The target is a bacterial protein of the DinB family, possibly one domain of the full chain.

Target sequence: MENAFLSDISEILHRDVEALMNEVHLISEENLWKSHPGIINSAGTIAYHLCGNLRYFIGEVLGNDGYVRDKIKEFEPQYFTKEILIQEIRDTQLSVRNALMKITPQQLLNPMPDTPPQHKGRSIQFFLIQLSCHLSRHTGQLNYLRRILENK

The site combines helices and loops. Its helical residues include His49, Asn53, Phe57, Phe127, Gln130, Leu131 and His134. Alongside them lie Ile40 and a stretch from Arg69 to Tyr79, which carries Ile72 and Phe75 in a short helix. The binder is a nanobody, numbered sequentially along its chain.

Starting nanobody: QVQLQESGGGLVQAGGSLRLSCAASRSLSSFAMMNWYRQPPGMQRELVATIYASGSTNYADSVKGRFTISRDRARNTVYLQMNSLKPEDTGVYYCNAVEIITSFGDLEQYWGQGTQVTVSS

Predicted structure:
Amino acid sequence: MENAFLSDISEILHRDVEALMNEVHLISEENLWKSHPGIINSAGTIAYHLCGNLRYFIGEVLGNDGYVRDKIKEFEPQYFTKEILIQEIRDTQLSVRNALMKITPQQLLNPMPDTPPQHKGRSIQFFLIQLSCHLSRHTGQLNYLRRILENK
Amino acid sequence: QVQLQESGGGLVQAGGSLRLSCAASRSLSSFAMMNWYRQPPGMQRELVATIYASGSTNYADSVKGRFTISRDRARNTVYLQMNSLKPEDTGVYYCNAVEIITSFGDLEQYWGQGTQVTVSS
Repeated sequence: MENAFLSDISEILHRDVEALMNEVHLISEENLWKSHPGIINSAGTIAYHLCGNLRYFIGEVLGNDGYVRDKIKEFEPQYFTKEILIQEIRDTQLSVRNALMKITPQQLLNPMPDTPPQHKGRSIQFFLIQLSCHLSRHTGQLNYLRRILENK
Repeated sequence: QVQLQESGGGLVQAGGSLRLSCAASRSLSSFAMMNWYRQPPGMQRELVATIYASGSTNYADSVKGRFTISRDRARNTVYLQMNSLKPEDTGVYYCNAVEIITSFGDLEQYWGQGTQVTVSS
């Protein structure tokens, strides 16, 4: 049976991973890993972190797909080419889609497994909302960083 | 929560060298990166050098080849070796540490109080 929340959150996550992929497509290779005064993370770091975040919490924790996350590495410049990074985003999109197809409506109110202590006891539904907000927020940050770097 | 204390600043003639130290009140392994920033007189604070958890480093173009960031994990201390100093290197130098506080990528920054470096011509 279809569930309106699962349908909506799946659509929103898909849309916003596409938006992330489009942002990485639009930024030049020169600017992908470039720092900007007052901004800790490069565009590449933001994108790679979002991949790790979604693949861990949705792909592995909810979907049990075997993804092994290295959160520290996510905040270090990887110097991937755009091609490699876009493939990471495509892999993330597939991981999210496959995991969400497995979730039943009854599971949505269950506590999210493997959470930071400050979020202990929050439902899977709450975390899916949080993850969509996090994705959109960082993609917006990336958009402005790209526009600043590309219009110099 | 986290205290950073810079030392080693002072007055030096152009062409000279200084070594700055930043002692942290907590293990360096808890940070994703440590940075040195500087604030030239009347200007905005700018990033000078970064050392990441892996030991990888990055430098502003203006200091590449002259400055070296390093660390001593046993002493919870980060260093900035500054060689071939120029008058334009004059400013207050700040130590900065960045901690990942959530899986969602939220960061906490910690700052030292700064140490003055003055390079005379």

All structures and binding outcomes here are computed, and none is measured. At the start, the binder's CDR1 meets target Ile40 through Met33, its CDR2 lies by target Glu76, Pro77 and Tyr79, and its CDR3 reaches the helices. Each mutant is made from, and compared with, the best design so far, called the incumbent.

## Mutant 1: L107F/Q109L

The L107F/Q109L mutant is predicted to bind far more weakly than the incumbent. In CDR3, Leu107 rests against target Ile40 and Phe75, and Gln109 also meets Ile40. Both edits look reasonable for a hydrophobic surface, yet the mutant cannot be placed reliably on the target. The rigid phenylalanine ring may fit poorly, but neither edit can be singled out.

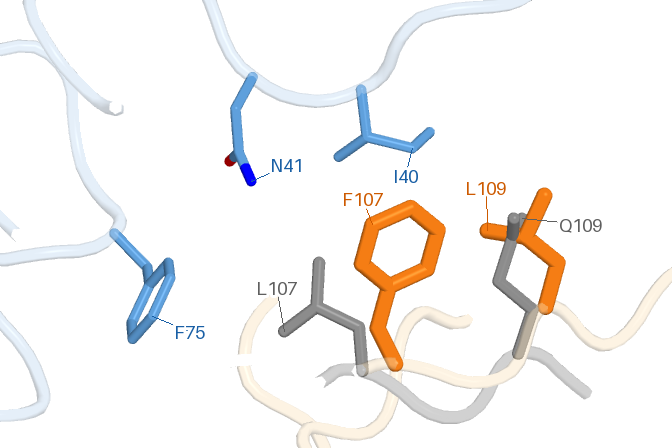
L107F/Q109L near target Ile40, Asn41 and Phe75, with old side chains in gray, new ones in orange and target residues in blue. Each close-up shows one of several predicted models, with close polar atoms joined by dashes; some don't hold up in repeat predictions, and the text doesn't count them.

## Mutant 2: I100V/F104S

For I100V/F104S, the affinity prediction is a decline from the incumbent. In CDR3, the shorter Val100 keeps target Lys71 and Phe75 but loses Ile72. The binder's Phe104 nestles among target Phe57, Phe127, Gln130, Leu131 and His134, with backbone hydrogen bonds to His49 and His134. Serine retains only the bond to His134, and neighbouring Ser103 shifts from target Phe57 and Arg69 to Pro116 and Gln118. Lost nonpolar contact is the likely cost.

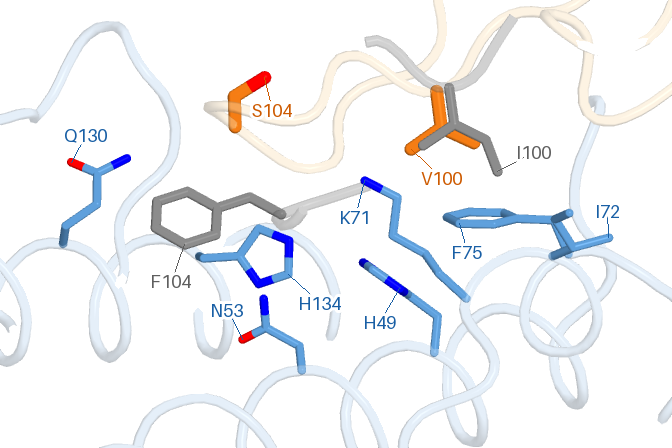
I100V/F104S with target His49, Asn53, Lys71, Ile72, Phe75, Gln130 and His134.

## Mutant 3: S103A/L107P

The binder is changed by S103A/L107P, and severe impairment of binding is expected. Its Ser103 lies against target Phe57 and forms a backbone hydrogen bond with Arg69, while its Leu107 covers target Ile40 and Phe75. No dependable arrangement emerges for the mutant. Alanine removes a hydroxyl, and proline restricts the backbone, so a distorted CDR3 is one plausible explanation.

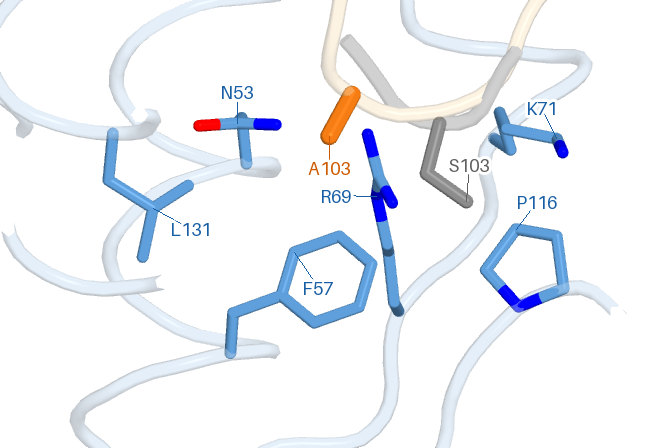
S103A with target Asn53, Phe57, Arg69, Lys71, Pro116 and Leu131.

## Mutant 4: T102K/G105Y

Once T102K/G105Y is in the sequence, predicted affinity is lower. Both CDR3 positions start with only glancing contacts, Thr102 with target Lys71 and Gln118, and Gly105 with target His49 and Phe75. The mutant's placement is uncertain. Light contact need not mean spare room: tyrosine may crowd the site, and lysine brings positive charge near target Lys71.

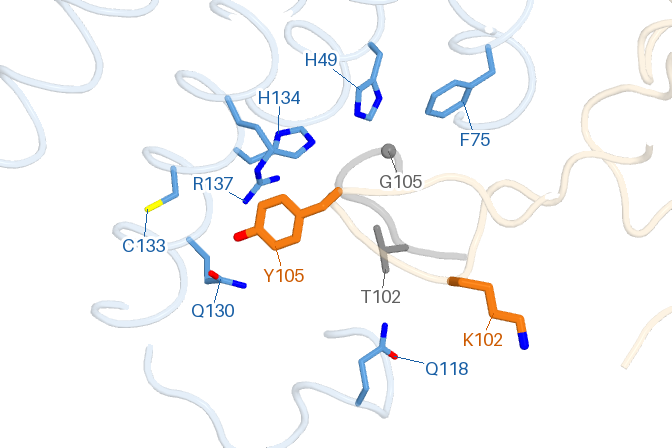
T102K/G105Y laid onto the earlier design's pose, with target His49, Phe75, Gln118, His134 and Arg137.

## Mutant 5: A32P/S54Y

The A32P/S54Y mutant is predicted to bind more strongly, and it becomes the incumbent. In CDR1, Ala32 has no lasting contact, whereas Pro32 sets its nonpolar ring against target Ile72. In CDR2, Ser54 hydrogen-bonds to target Glu76, while the longer Tyr54 bonds to Asp70 and lies along Asp70 and Lys73. The added contact apparently outweighs the binder's Leu107 leaving target Ile40.

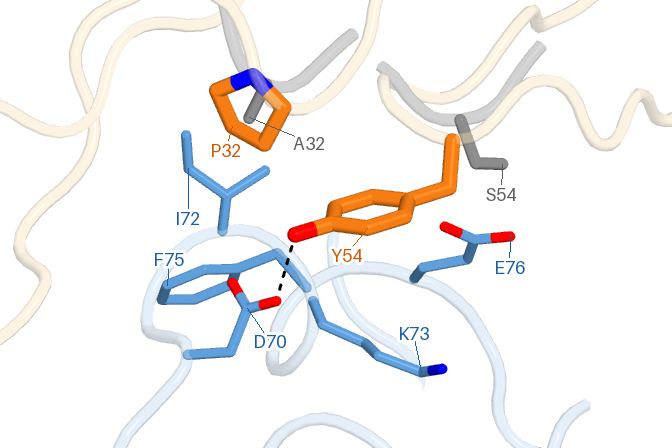
A32P/S54Y with target Asp70, Ile72, Lys73, Phe75 and Glu76.

## Mutant 6: S30T/T102S

For S30T/T102S, the affinity prediction is an improvement, and both edits are carried forward. In CDR1, Thr30 grazes target Ile72, where serine had no steady partner. In CDR3, Ser102 still brushes target Lys71 but no longer Gln118. These marginal contacts do not explain the gain.

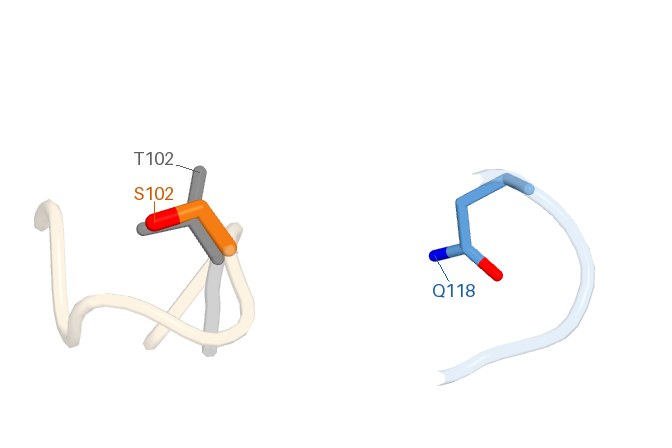
T102S beside target Gln118.

## Mutant 7: Y54S/Q109E

The binder is changed by Y54S/Q109E, with no net effect expected on binding, so the incumbent stays. Returning to Ser54 trades the tyrosine's contacts with target Asp70, Lys73 and Glu76 for a hydrogen bond to Glu76. The binder's Glu109 meets target Ile40 as glutamine does, and its Phe104 loses a backbone bond to target Asn53. Unless the edits offset each other, position 54 accepts either way of engaging this polar edge.

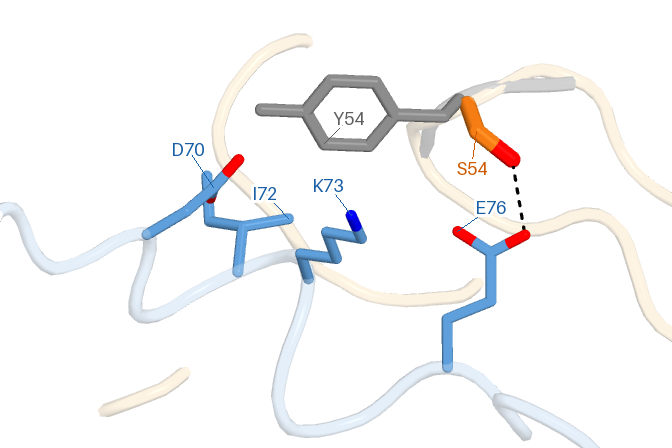
Y54S with target Asp70, Ile72, Lys73 and Glu76.

## Mutant 8: S103P/F104R

Once S103P/F104R is in the sequence, predicted affinity is much lower. The binder's Pro103 keeps the serine's contact with target Pro116 and adds a backbone bond to Asn53. Its Arg104 makes backbone bonds to target His49, His134 and His138, but gives up the ring's contacts with Phe57, Phe127, Gln130 and Leu131. It also brings positive charge close to target Arg137. Hydrogen bonds seem unable to repay lost hydrophobic contact and charge repulsion.

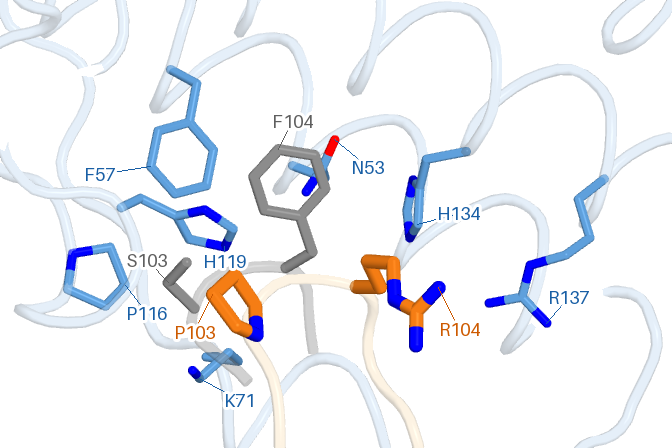
S103P/F104R with target Asn53, Phe57, Pro116, His134 and Arg137.

## Mutant 9: S56T/I100L

The S56T/I100L mutant is expected to bind far more strongly, and it takes over as the incumbent. In CDR2, Thr56 keeps the serine's hydrogen bond to target Glu76, adds a backbone bond to it, and presses against Glu76 and Pro77. The binder's Ala53 and Gly55 also gain backbone bonds to Glu76, so the whole turn now cradles this acidic residue.

In CDR3, Leu100 meets target Lys71, Ile72 and Phe75 just as isoleucine does, and the backbone bond to target Asn53 passes from Phe104 to Ser103. The new contacts point to threonine, but a better fit of leucine may also contribute.

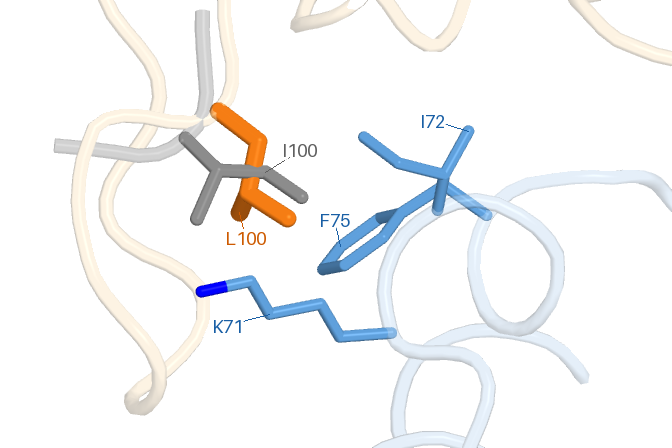
I100L with target Lys71, Ile72 and Phe75.

## Mutant 10: Y54W/G105T

For Y54W/G105T, the affinity prediction is a steep decline. The binder's Tyr54 hydrogen-bonds to target Asp70 and Glu76 and lies along Lys73, while its Gly105 skims target His49 and Phe75. The mutant has no trustworthy pose. Tryptophan is bulkier and lacks the hydroxyl, although serine has shown that tyrosine itself is probably dispensable. Threonine may be the problem, since the CDR3 turn could need glycine's small size or flexibility.

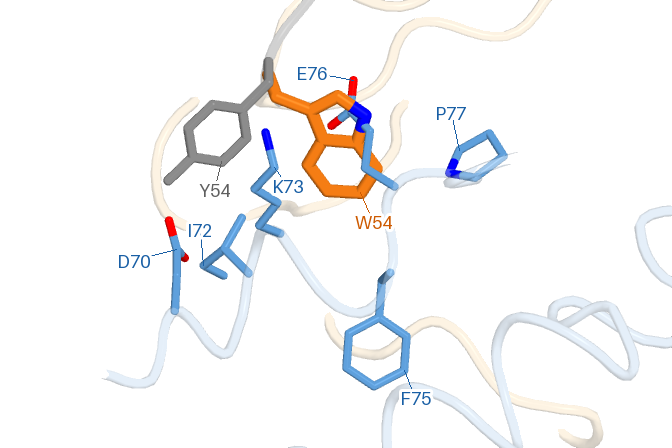
Y54W laid onto the earlier design's pose, with target Asp70, Lys73, Glu76 and Pro77.

## Mutant 11: P32T/L100Y

The binder is changed by P32T/L100Y, and binding is expected to suffer badly. Its Pro32 and Leu100 converge on target Ile72 and Phe75, with Leu100 also reaching Lys71. The mutant's position on the target is unresolved. Threonine adds polarity and tyrosine adds bulk, and either could upset this shared hydrophobic patch.

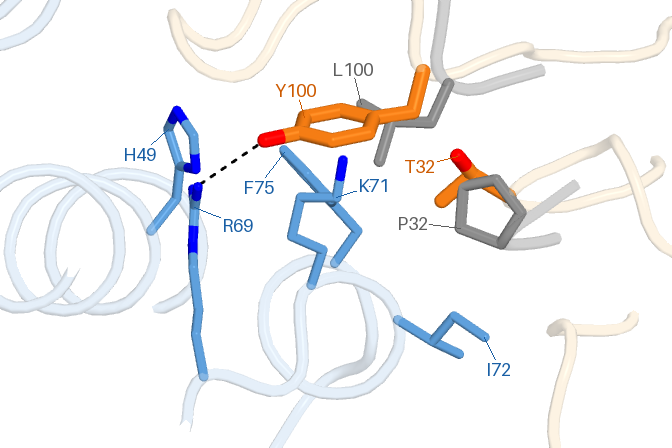
P32T/L100Y with target His49, Arg69, Lys71, Ile72 and Phe75.

## Mutant 12: T30I/P32A

Once T30I/P32A is in the sequence, predicted affinity falls. In CDR1, Ile30 loses the threonine's faint contact with target Ile72, and Ala32 only skims Ile72 and Phe75, which proline meets firmly. The binder's Ala53 and Gly55 also lose their backbone bonds to target Glu76. Proline may therefore both cover the patch and help seat CDR2, though its effect is not isolated.

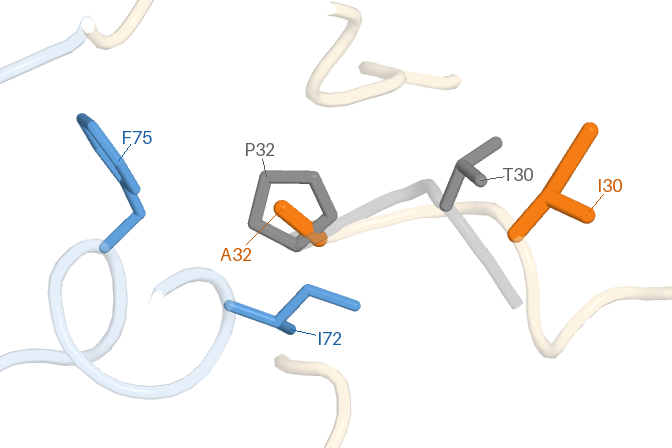
T30I/P32A with target Ile72 and Phe75.

## Mutant 13: F104L/Q109I

The F104L/Q109I mutant is predicted to bind much more weakly. The binder's Ile109 preserves contact with target Ile40. Its Leu104 still reaches target Phe57, Phe127 and Gln130 and keeps the backbone bond to His134, but loses Asn53, Pro116, Leu131 and the bond to His49. Backbone bonds from the binder's Ala53 and Gly55 to target Glu76, and from Ser103 to target Asn53, disappear too. Hydrophobicity alone seems insufficient in a pocket that suits a broad, flat ring.

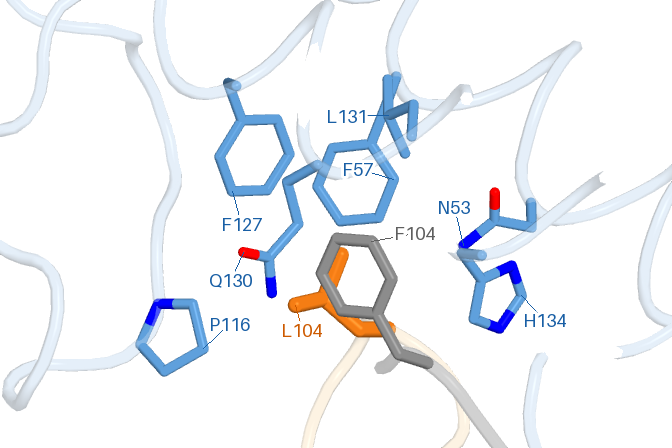
F104L with target Asn53, Phe57, Pro116, Phe127, Gln130, Leu131 and His134.

## Mutant 14: S29Q/Y52V

For S29Q/Y52V, the affinity prediction is a sharp drop. In CDR1, Ser29 only brushes target Ile72, whereas in CDR2, Tyr52 lies against target Glu76 and Pro77. The mutant cannot be positioned with confidence. Aromatic rings sit well against proline, and valine probably cannot supply the same surface, although a cost from glutamine is not excluded.

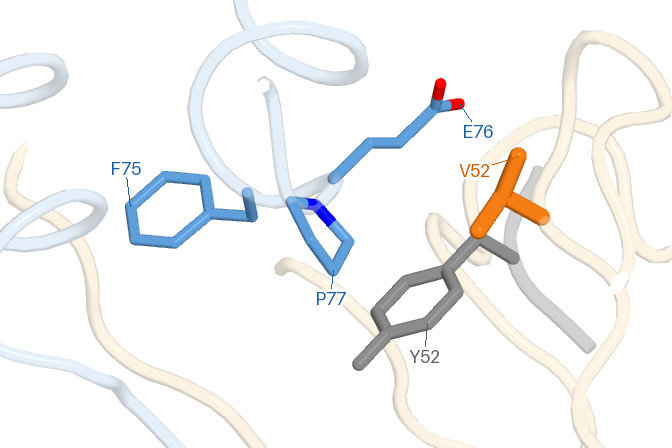
Y52V with target Phe75, Glu76 and Pro77.

## Mutant 15: F104T/Q109V

The binder is changed by F104T/Q109V, and a large impairment of binding is expected. Its Thr104 loses all the ring's contacts and merely grazes target Gln118, while its Val109 hardly reaches target Ile40. The backbone bonds from the binder's Ala53, Gly55 and Thr56 to target Glu76 also vanish. Emptying the pocket may unsettle the interface well beyond CDR3.

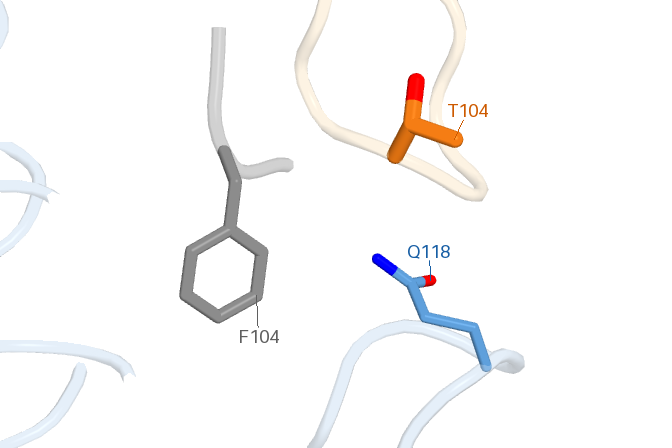
F104T near target Gln118, with the old binder laid onto the new pose.

## The resulting design

The best design overall is mutant 9, carrying S30T/A32P/S54Y/S56T/I100L/T102S. It is predicted to bind far better than the starting nanobody, and its interface is modelled with confidence.

Final nanobody: QVQLQESGGGLVQAGGSLRLSCAASRSLSTFPMMNWYRQPPGMQRELVATIYAYGTTNYADSVKGRFTISRDRARNTVYLQMNSLKPEDTGVYYCNAVELISSFGDLEQYWGQGTQVTVSS

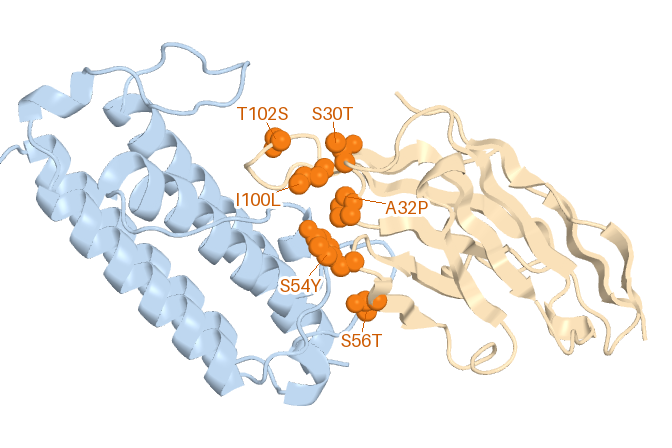
The final complex, with the target in pale blue, the binder in pale orange and side chains that differ from the start as orange spheres.

## What this target wants

Because the edits come in pairs, the preferences at single positions are inferences. The predictions favor phenylalanine at binder position 104, filling the pocket around target Phe57, Phe127, Leu131 and His134. Every mutant with a smaller, aliphatic or positively charged residue there fares worse. Beside it, they favor keeping Ser103 for its hydrogen bonds, a small residue at 102 and glycine at 105.

Over target Ile72 and Phe75, the predictions favor compact nonpolar side chains, namely the binder's Pro32 and Leu100. Around target Glu76 and Pro77, they favor the ring of Tyr52, the hydroxyl and methyl of Thr56, and a CDR2 backbone placed to hydrogen-bond with the glutamate. Binder position 54 appears to accept tyrosine or serine. The binder's Met33, Leu107 and Gln109 cover target Ile40, with glutamate apparently tolerated at 109.

The predictions argue against positive charge near target Arg137, rings at binder positions 100 and 107, and any tested replacement of Gly105. They also give no support to making position 109 hydrophobic, despite its nonpolar partner.